Engineer: A phenylalanine in a loop, right beside an aspartate, marks this site on a DUF6876 family protein from Chryseobacterium. The binder is a nanobody, numbered sequentially along its chain rather than by an antibody scheme.

Target: MMVRKALKNSANDLYDFYQYPEELHSYRGLISITLGIHDLITEENCSWILDVILENQQTLSDHNIQIWELYRIGQDTFNLTGSTDNGEVIFTCENQKFKSFWDYLQIIKKGYLLCLPVERNIY

Starting nanobody: EVQLVESGGGQVETGGSLRLSCQASGSVSSILLDAWFRQRPGKEREFVATIRVSDGDTTYGSSVKGRFTISRDNAKSTVYLQMNSLKPEDTAVYYCYAKQRGSHSWGQGTQVTVSS

Structure prediction before any mutation:
């Protein structure tokens, strides 16, 4: 199924070229990340998102699939939410200072793997 | 390094058409995805369309889908945006974007003005 992308300035649209499985990377010895996540956090200086995700797994790890969304709410201000695959919000981190030209990013946690939406079914 | 140069902007009446071009130079074989963005007066830069180099798969912003078509001539490393059924709200500076592993490049922009 071809997924229609939202009108938002989504970072995911600019990273929509990871079509094949690649060797996974380790993030801080705590979780596996895909090549797409590795490139994203390096280029966009957004590894702090991974840190927030990891820091909150003691209470959230029962949710094998987590949808993490960063979205703009002001000039250099974003909110970060974690949701279940069914859309229930299970975590919110508000008023995060962050600078980017894009205004939306989704990262998917599948068990002990972080991946981009385009990579969800590759690994 | 990749340099991008847009052309084809100009003035057109509502309902008209324009075709934008973006010529890439430099390390062009490293490009994995091309895109068009636009910045309307008083607005932030917004997504218009993408094309994936490997297989030509495309995506579009909802405000332009059905009216705009992105395409790529791989031999010339040139990306096009065919804009049909233009509306005054399509008036913007249009930017070409190229994505490589770990980096990206922007063009300087080309003005499109749609008059009523």
């Amino acid at each position: 199924m071809m997924v229609r992308k939202a009108l938002k300035n989504s970072a995911n649209d600019l990273y929509d070229f990871y079509q094949y499985p690649e060797e996974l990377h380790s993030y801080r010895g705590l979780i596996s990340i895909t090549l797409g996540i590795h490139d994203l956090i390096t280029e966009e200086n957004c590894s702090w998102i991974l840190d927030v995700i990891l820091e909150n797994q003691q209470t959230l790890s029962d949710h094998n699939i987590q949808i993490w969304e960063l979205y703009r709410i002001g000039q250099d201000t974003f909110n970060l939410t974690g949701s279940t695959d069914n859309g229930e919000v299970i975590f919110t981190c508000e008023n995060q200072k962050f600078k980017s030209f894009w205004d939306y990013l989704q990262i998917i946690k599948k068990g002990y793997l972080l991946c981009l939406p385009v990579e969800r079914n590759i690994y | 390094e990749v340099q991008l140069v847009e052309s084809g902007g100009g003035q057109v009446e509502t309902g008209g058409s324009l075709r934008l071009s973006c010529q890439a130079s430099g390390s062009v074989s490293s490009i994995l995805l091309d895109a068009w963005f636009r910045q309307r007066p008083g607005k932030e830069r917004e997504f218009v369309a993408t094309i994936r180099v490997s297989d030509g798969d495309t995506t579009y912003g909802s405000s332009v889908k059905g009216r705009f078509t992105i395409s790529r001539d791989n031999a010339k490393s040139t990306v096009y945006l065919q804009m049909n059924s233009l509306k005054p709200e399509d008036t913007a500076v249009y930017y070409c974007y190229a994505k490589q592993r770990g980096s990206h490049s922007w063009g300087q922009g080309t003005q499109v003005t749609v008059s009523s």

How do they meet?

Analyst: All structures and outcomes here are computed, not measured. That phenylalanine, target F17, lies against binder L32, L33, R52 and K99. Binder R52 pairs with target D16, while the CDR3 loop sets K99 and R101 against target E43 and D39. Binder aromatics cover target L14 and F101. This design is our reference until a mutant outscores it and takes its place.

Engineer: What does L33H/Y97F/Q100R do to the nanobody?

Analyst: It scores far below the reference. Binder L33 in CDR1 rests on target L14, D16 and F17, Y97 in CDR3 also meets L14, and Q100 has no steady partner. The mutant cannot be placed reliably. Polar histidine may suit that oily patch poorly, but its effect is not isolated.

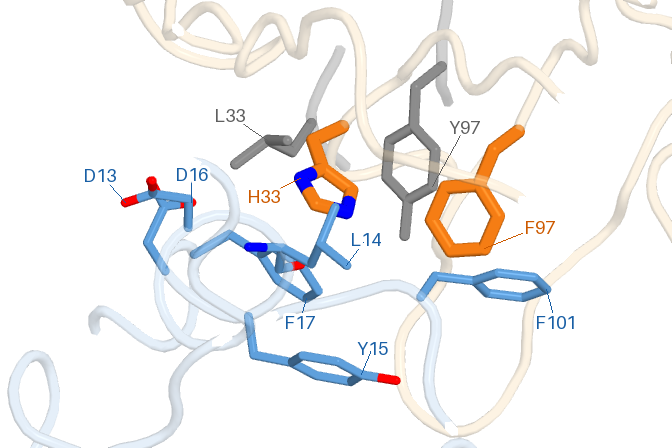
L33H and Y97F are shown near target L14 and F17, with old side chains gray, new ones orange and target residues blue. Each close-up shows one of several predicted models, with close polar atoms joined by dashes; the text follows the consensus of the predictions, so the two can differ.

Engineer: And R101A/S103T, both in CDR3?

Analyst: The modelled interaction gets much weaker. In the reference, binder R101 lies on target L35 and forms a salt bridge with D39, while the S103 backbone hydrogen-bonds to target E43. No trustworthy pose emerges for the mutant. Alanine lacks arginine's reach and charge, a plausible cost.

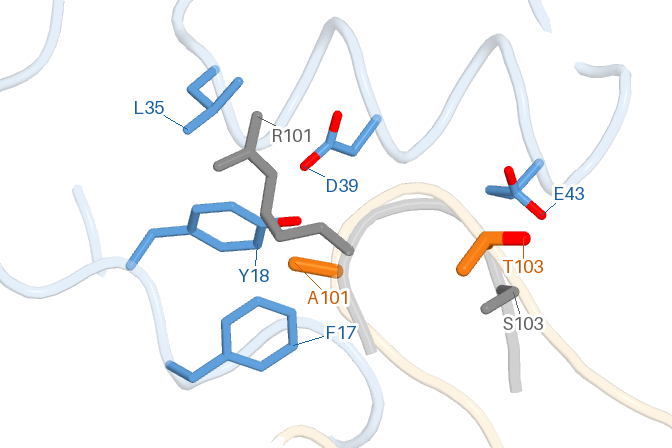
R101A and S103T appear with target L35, D39 and E43.

Engineer: How about G102L/S103R?

Analyst: It underperforms badly in silico. Binder G102 only grazes target E43, next to the backbone bond from S103. Two bulky side chains might crowd or reshape this turn, though the mutant's placement is too uncertain to tell.

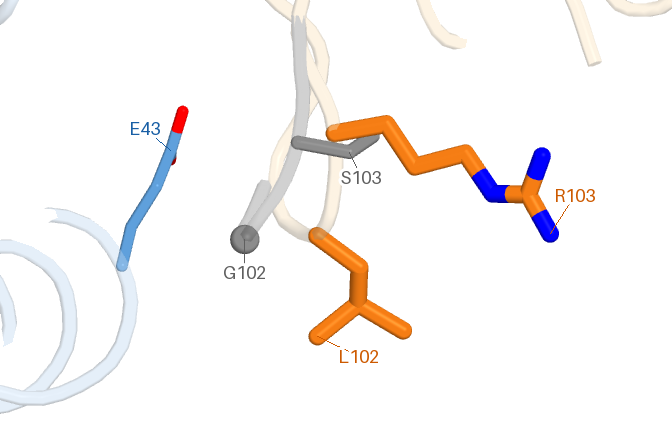
G102L and S103R are laid onto the earlier pose beside target E43.

Engineer: What about L32N/T50K, in CDR1 and CDR2?

Analyst: That is predicted to boost binding, and it becomes the reference. Binder N32 touches target F17 just as leucine does. Position 50 goes from resting on target D13 to forming a salt bridge with D16, and binder R52 adds packing against D16. A long, positive side chain beside two aspartates is the likelier explanation, but the changes come as a pair.

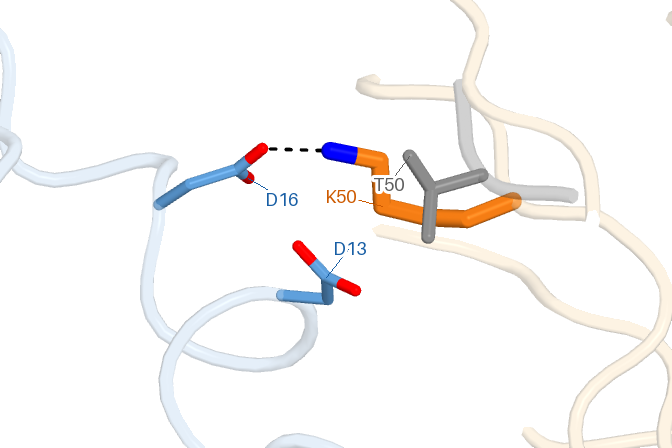
T50K is shown with target D13 and D16.

Engineer: On that background, Q100R/S103G?

Analyst: The modelled interaction gets stronger, so both changes carry forward. Binder position 100 gives up a faint touch on target F17, and 103 trades its backbone bond to target E43 for a glancing contact. Binder K99 also loses its hydrogen bond to target Y15. These contacts do not explain the gain.

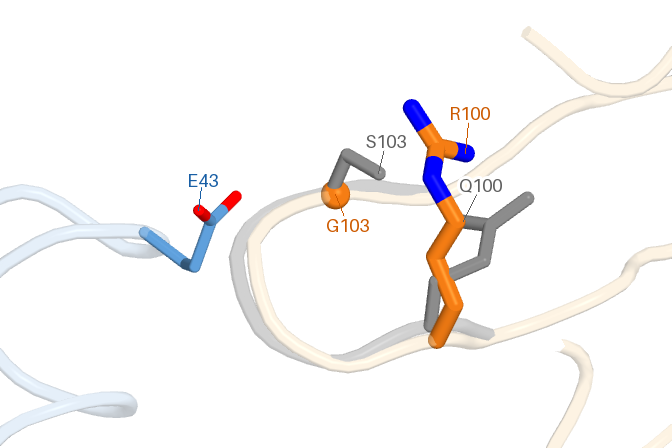
S103G and Q100R appear with target E43.

Engineer: What happens with K99Y/G102L?

Analyst: The calculation strongly disfavors it. Binder K99 lies along target Y15 and F17, with G102 at the edge of target E43. The mutant has no dependable pose. Removing a positive charge and adding bulk near an acidic helix could each contribute.

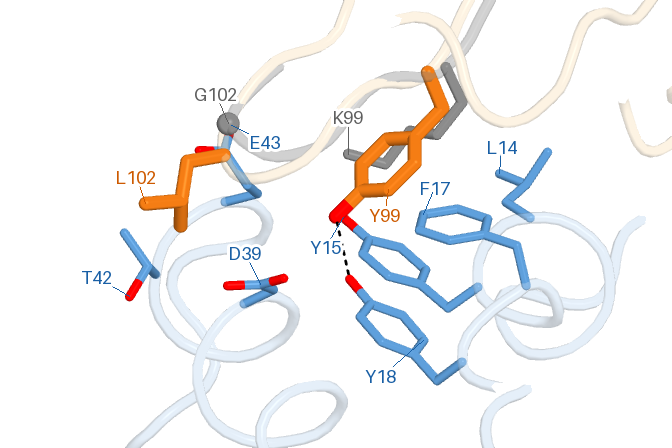
K99Y and G102L are drawn among target Y15, F17 and E43.

Engineer: And L33M/Y97I?

Analyst: It scores far below the reference. Binder L33 and Y97 both cover target L14, with L33 also reaching F17, and the mutant's contacts are unresolved. Both replacements are hydrophobic, which suggests that shape matters here as well as oiliness.

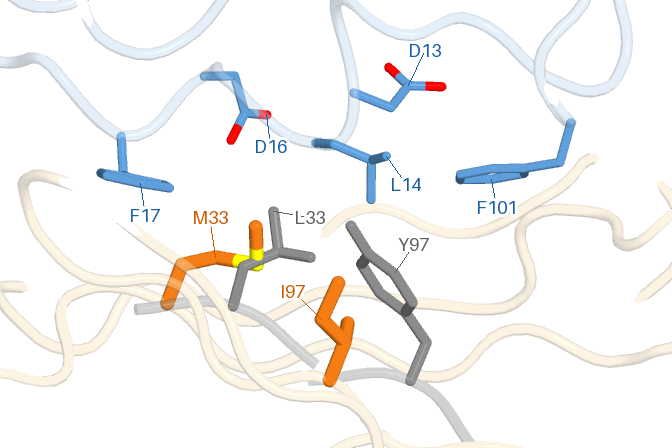
L33M and Y97I appear near target L14, F17 and F101.

Engineer: How does T59F/R101M fare?

Analyst: It is predicted to diminish binding sharply. Binder position 59 in CDR2 only brushes target D13 either way. Methionine keeps arginine's packing on target Y18 and L35 and adds F17, but loses the D39 salt bridge. New hydrogen bonds form to target D39 and E43, while framework links to target K8 and N9 disappear. Packing alone may be a poor substitute for the charge.

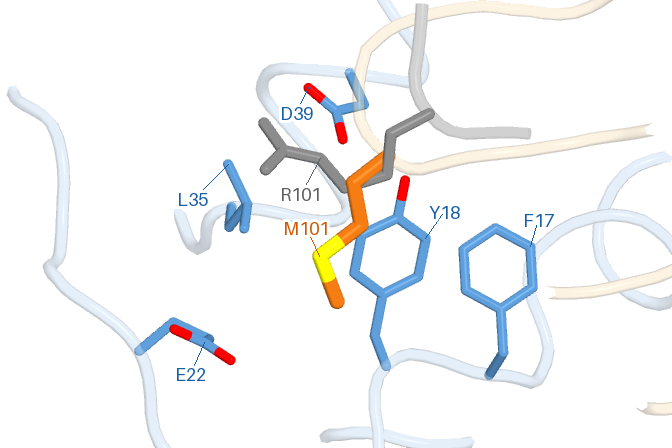
R101M is shown with target F17, Y18, L35 and D39.

Engineer: What of R52K/T59H, both in CDR2?

Analyst: The modelled interaction becomes far weaker. Binder R52 engages both the backbone and the carboxylate of target D16 and leans on F17 and Q19, whereas T59 hardly reaches the target. The mutant finds no convincing placement. Lysine keeps the charge but probably cannot reproduce the several bonds of arginine's flat tip.

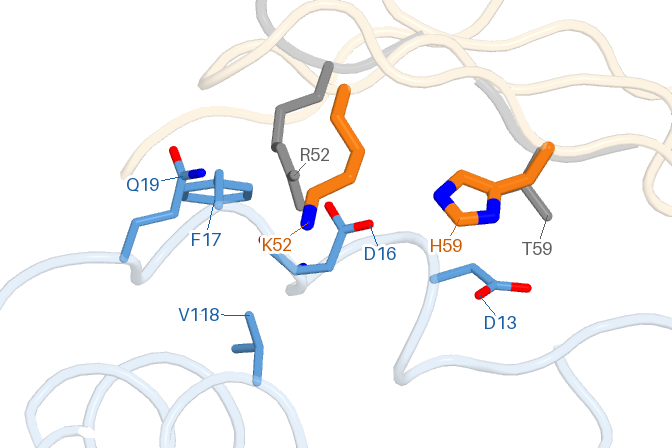
R52K and T59H are laid onto the earlier pose near target D13, D16 and Q19.

Engineer: And L33Y/R101Y/G102D?

Analyst: It underperforms by a wide margin in silico, and the nanobody sits differently. Binder position 33 leaves target L14 and F17 for E43. Binder 101 abandons target Y18, L35 and D39 to touch target F101 and bond to its backbone, and binder D102 lands there too. The original arrangement apparently cannot accommodate this combination.

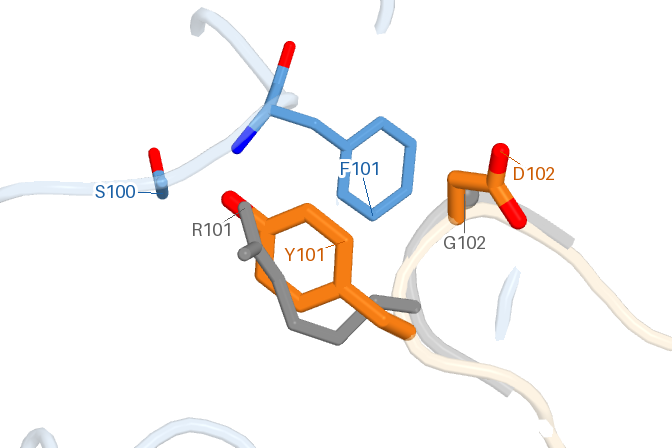
R101Y and G102D appear by target S100 and F101, with the old binder laid onto the new pose.

Engineer: What does L33G/G102H give?

Analyst: A score far below the reference. Glycine removes the side chain covering target L14 and F17, leaving a faint touch on F17. Binder 102 goes from skimming target E43 to lying on L35. Binder K50 gains a salt bridge to target D13, but R52 loses its own to D16. Uncovering the hydrophobic patch plausibly outweighs the new contacts.

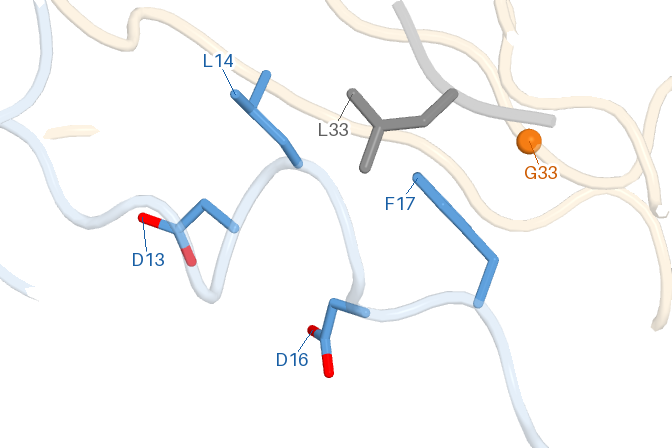
L33G is shown beside target L14 and F17.

Engineer: How about K50T/D57I?

Analyst: It is heavily disfavored by the calculation. Isoleucine removes the binder's negative D57 from beside target D16, which should ease repulsion, but finds no lasting contact. Threonine gives up lysine's salt bridge to target D16 and backbone bond to D13. Binder R101 also switches from target D39 to E22. The result fits a useful role for K50 without proving it.

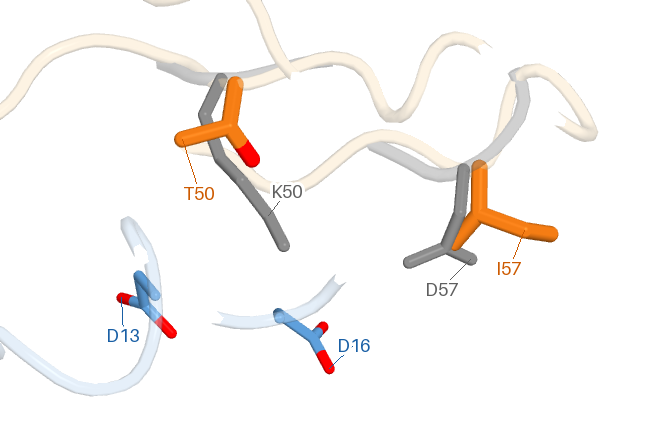
K50T and D57I appear with target D13 and D16.

Engineer: And R52H/Y97I?

Analyst: Predicted binding drops steeply, with no reliable pose. Histidine is shorter than arginine and mostly neutral, so it is unlikely to maintain the bonds to target D16. Isoleucine meanwhile removes the ring resting on target L14. Either could be responsible.

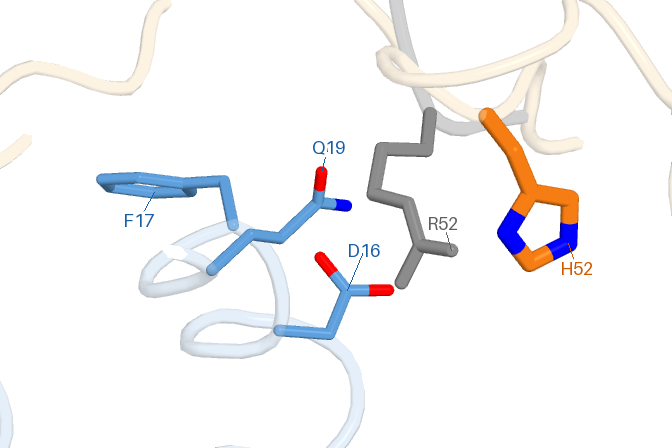
R52H is drawn with target D16, F17 and Q19.

Engineer: What about N32F/R101G?

Analyst: This mutant falls far short of the reference in silico. Binder N32 touches target F17, and R101 spans target Y18, L35 and D39. The new contacts cannot be trusted, but glycine has no side chain for that packing or salt bridge, which may outweigh anything phenylalanine offers.

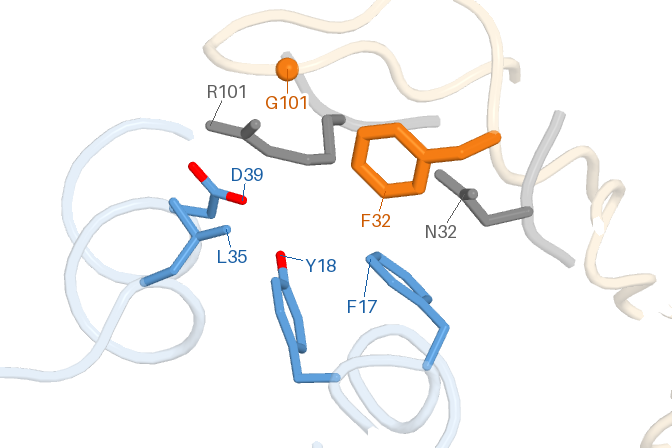
R101G and N32F appear among target F17, Y18, L35 and D39.

Engineer: How does L33V/Y97F/G102D fare?

Analyst: The calculation favors it, making it the reference. The smaller valine keeps target F17 but lets go of L14, while binder F97 holds target L14 and adds F101. Binder D102, like glycine, only skims target E43. Binder K99 regains its hydrogen bond to target Y15. A better hydrophobic fit is possible, though no single change earns the credit. Y97F and G102D each also occur in an earlier losing mutant, so accompanying changes matter.

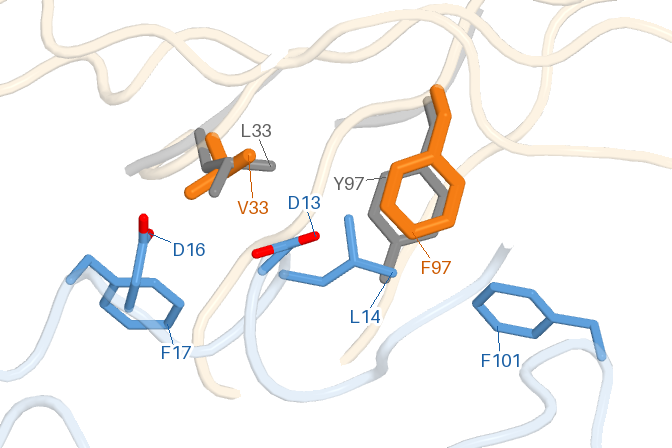
L33V and Y97F are shown with target L14, F17 and F101.

Engineer: From there, V33L/D102Y/H104S?

Analyst: The modelled interaction weakens greatly. Leucine recovers target L14, but binder F97 loses both target L14 and F101. Serine drops histidine's contact with target F101, and binder Y102 scarcely reaches target D39 and E43. Reduced cover over target F101 may be the cost.

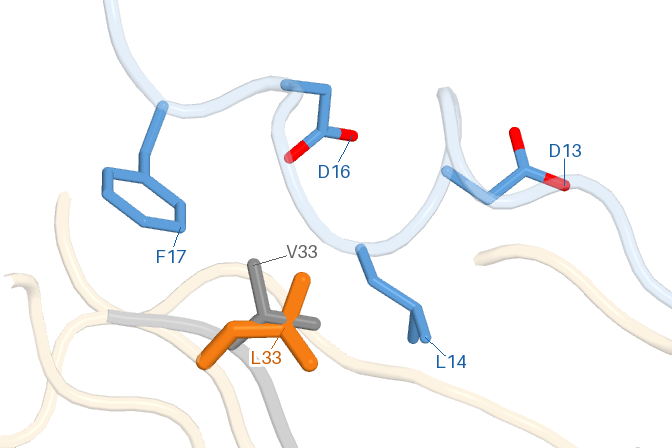
V33L appears beside target L14 and F17.

Engineer: And K50D/F97Y?

Analyst: It scores far below the reference and adopts another pose. Binder position 50 leaves target D16 to pair with R4 and contact L7. Binder 97 keeps target L14 but exchanges F101 for L7. An aspartate facing target D13 and D16 would be repelled, which could drive the move.

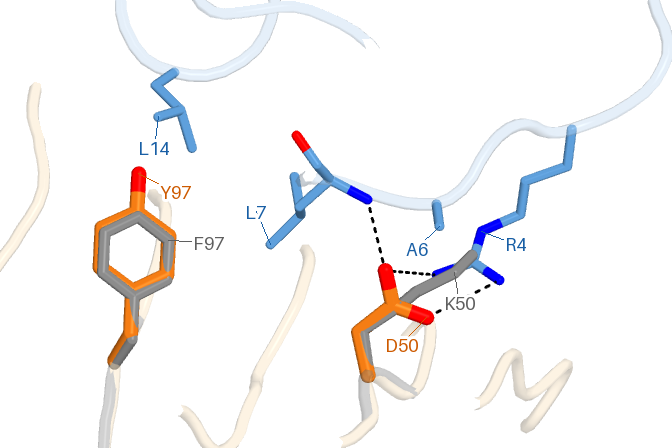
K50D and F97Y appear with target R4, L7 and L14, with the old binder laid onto the new pose.

Engineer: Which design comes out best overall?

Analyst: The one carrying L32N/L33V/T50K/Y97F/Q100R/G102D/S103G. It scores far above the start, with a confidently predicted interface.

Final nanobody: EVQLVESGGGQVETGGSLRLSCQASGSVSSINVDAWFRQRPGKEREFVAKIRVSDGDTTYGSSVKGRFTISRDNAKSTVYLQMNSLKPEDTAVYYCFAKRRDGHSWGQGTQVTVSS

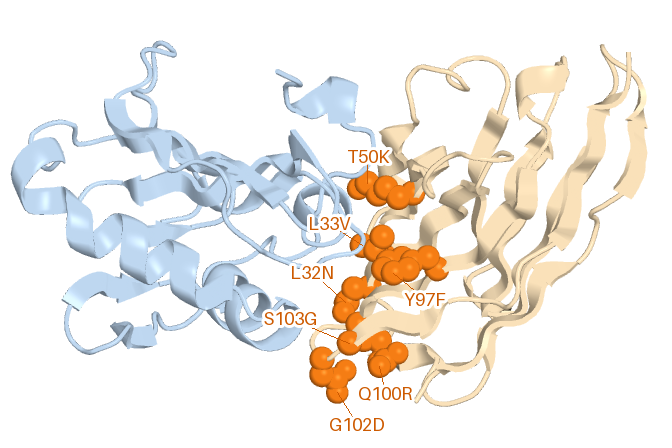
The whole final complex shows the target in pale blue, the binder in pale orange and side chains that differ from the start as orange spheres.

Engineer: So what does this target want from a binder?

Analyst: The predictions favor positive side chains aimed at its aspartates: binder K50 and R52 at target D16, and binder R101 at target D39. Every mutant replacing either arginine scores far lower, though always alongside other changes. Binder S54 and D55 add hydrogen bonds to target Q19, and binder K99 to target Y15.

They also favor fitted hydrophobic cover over target L14, F17 and F101. That means a modest aliphatic residue at binder 33 and an aromatic ring at 97, supported by binder F37, H104 and W106.

The calculation disfavors combinations that remove or reverse those positive charges, put a ring, methionine or glycine at binder 33, swap the ring at 97 for isoleucine, or place a bulky side chain at 102.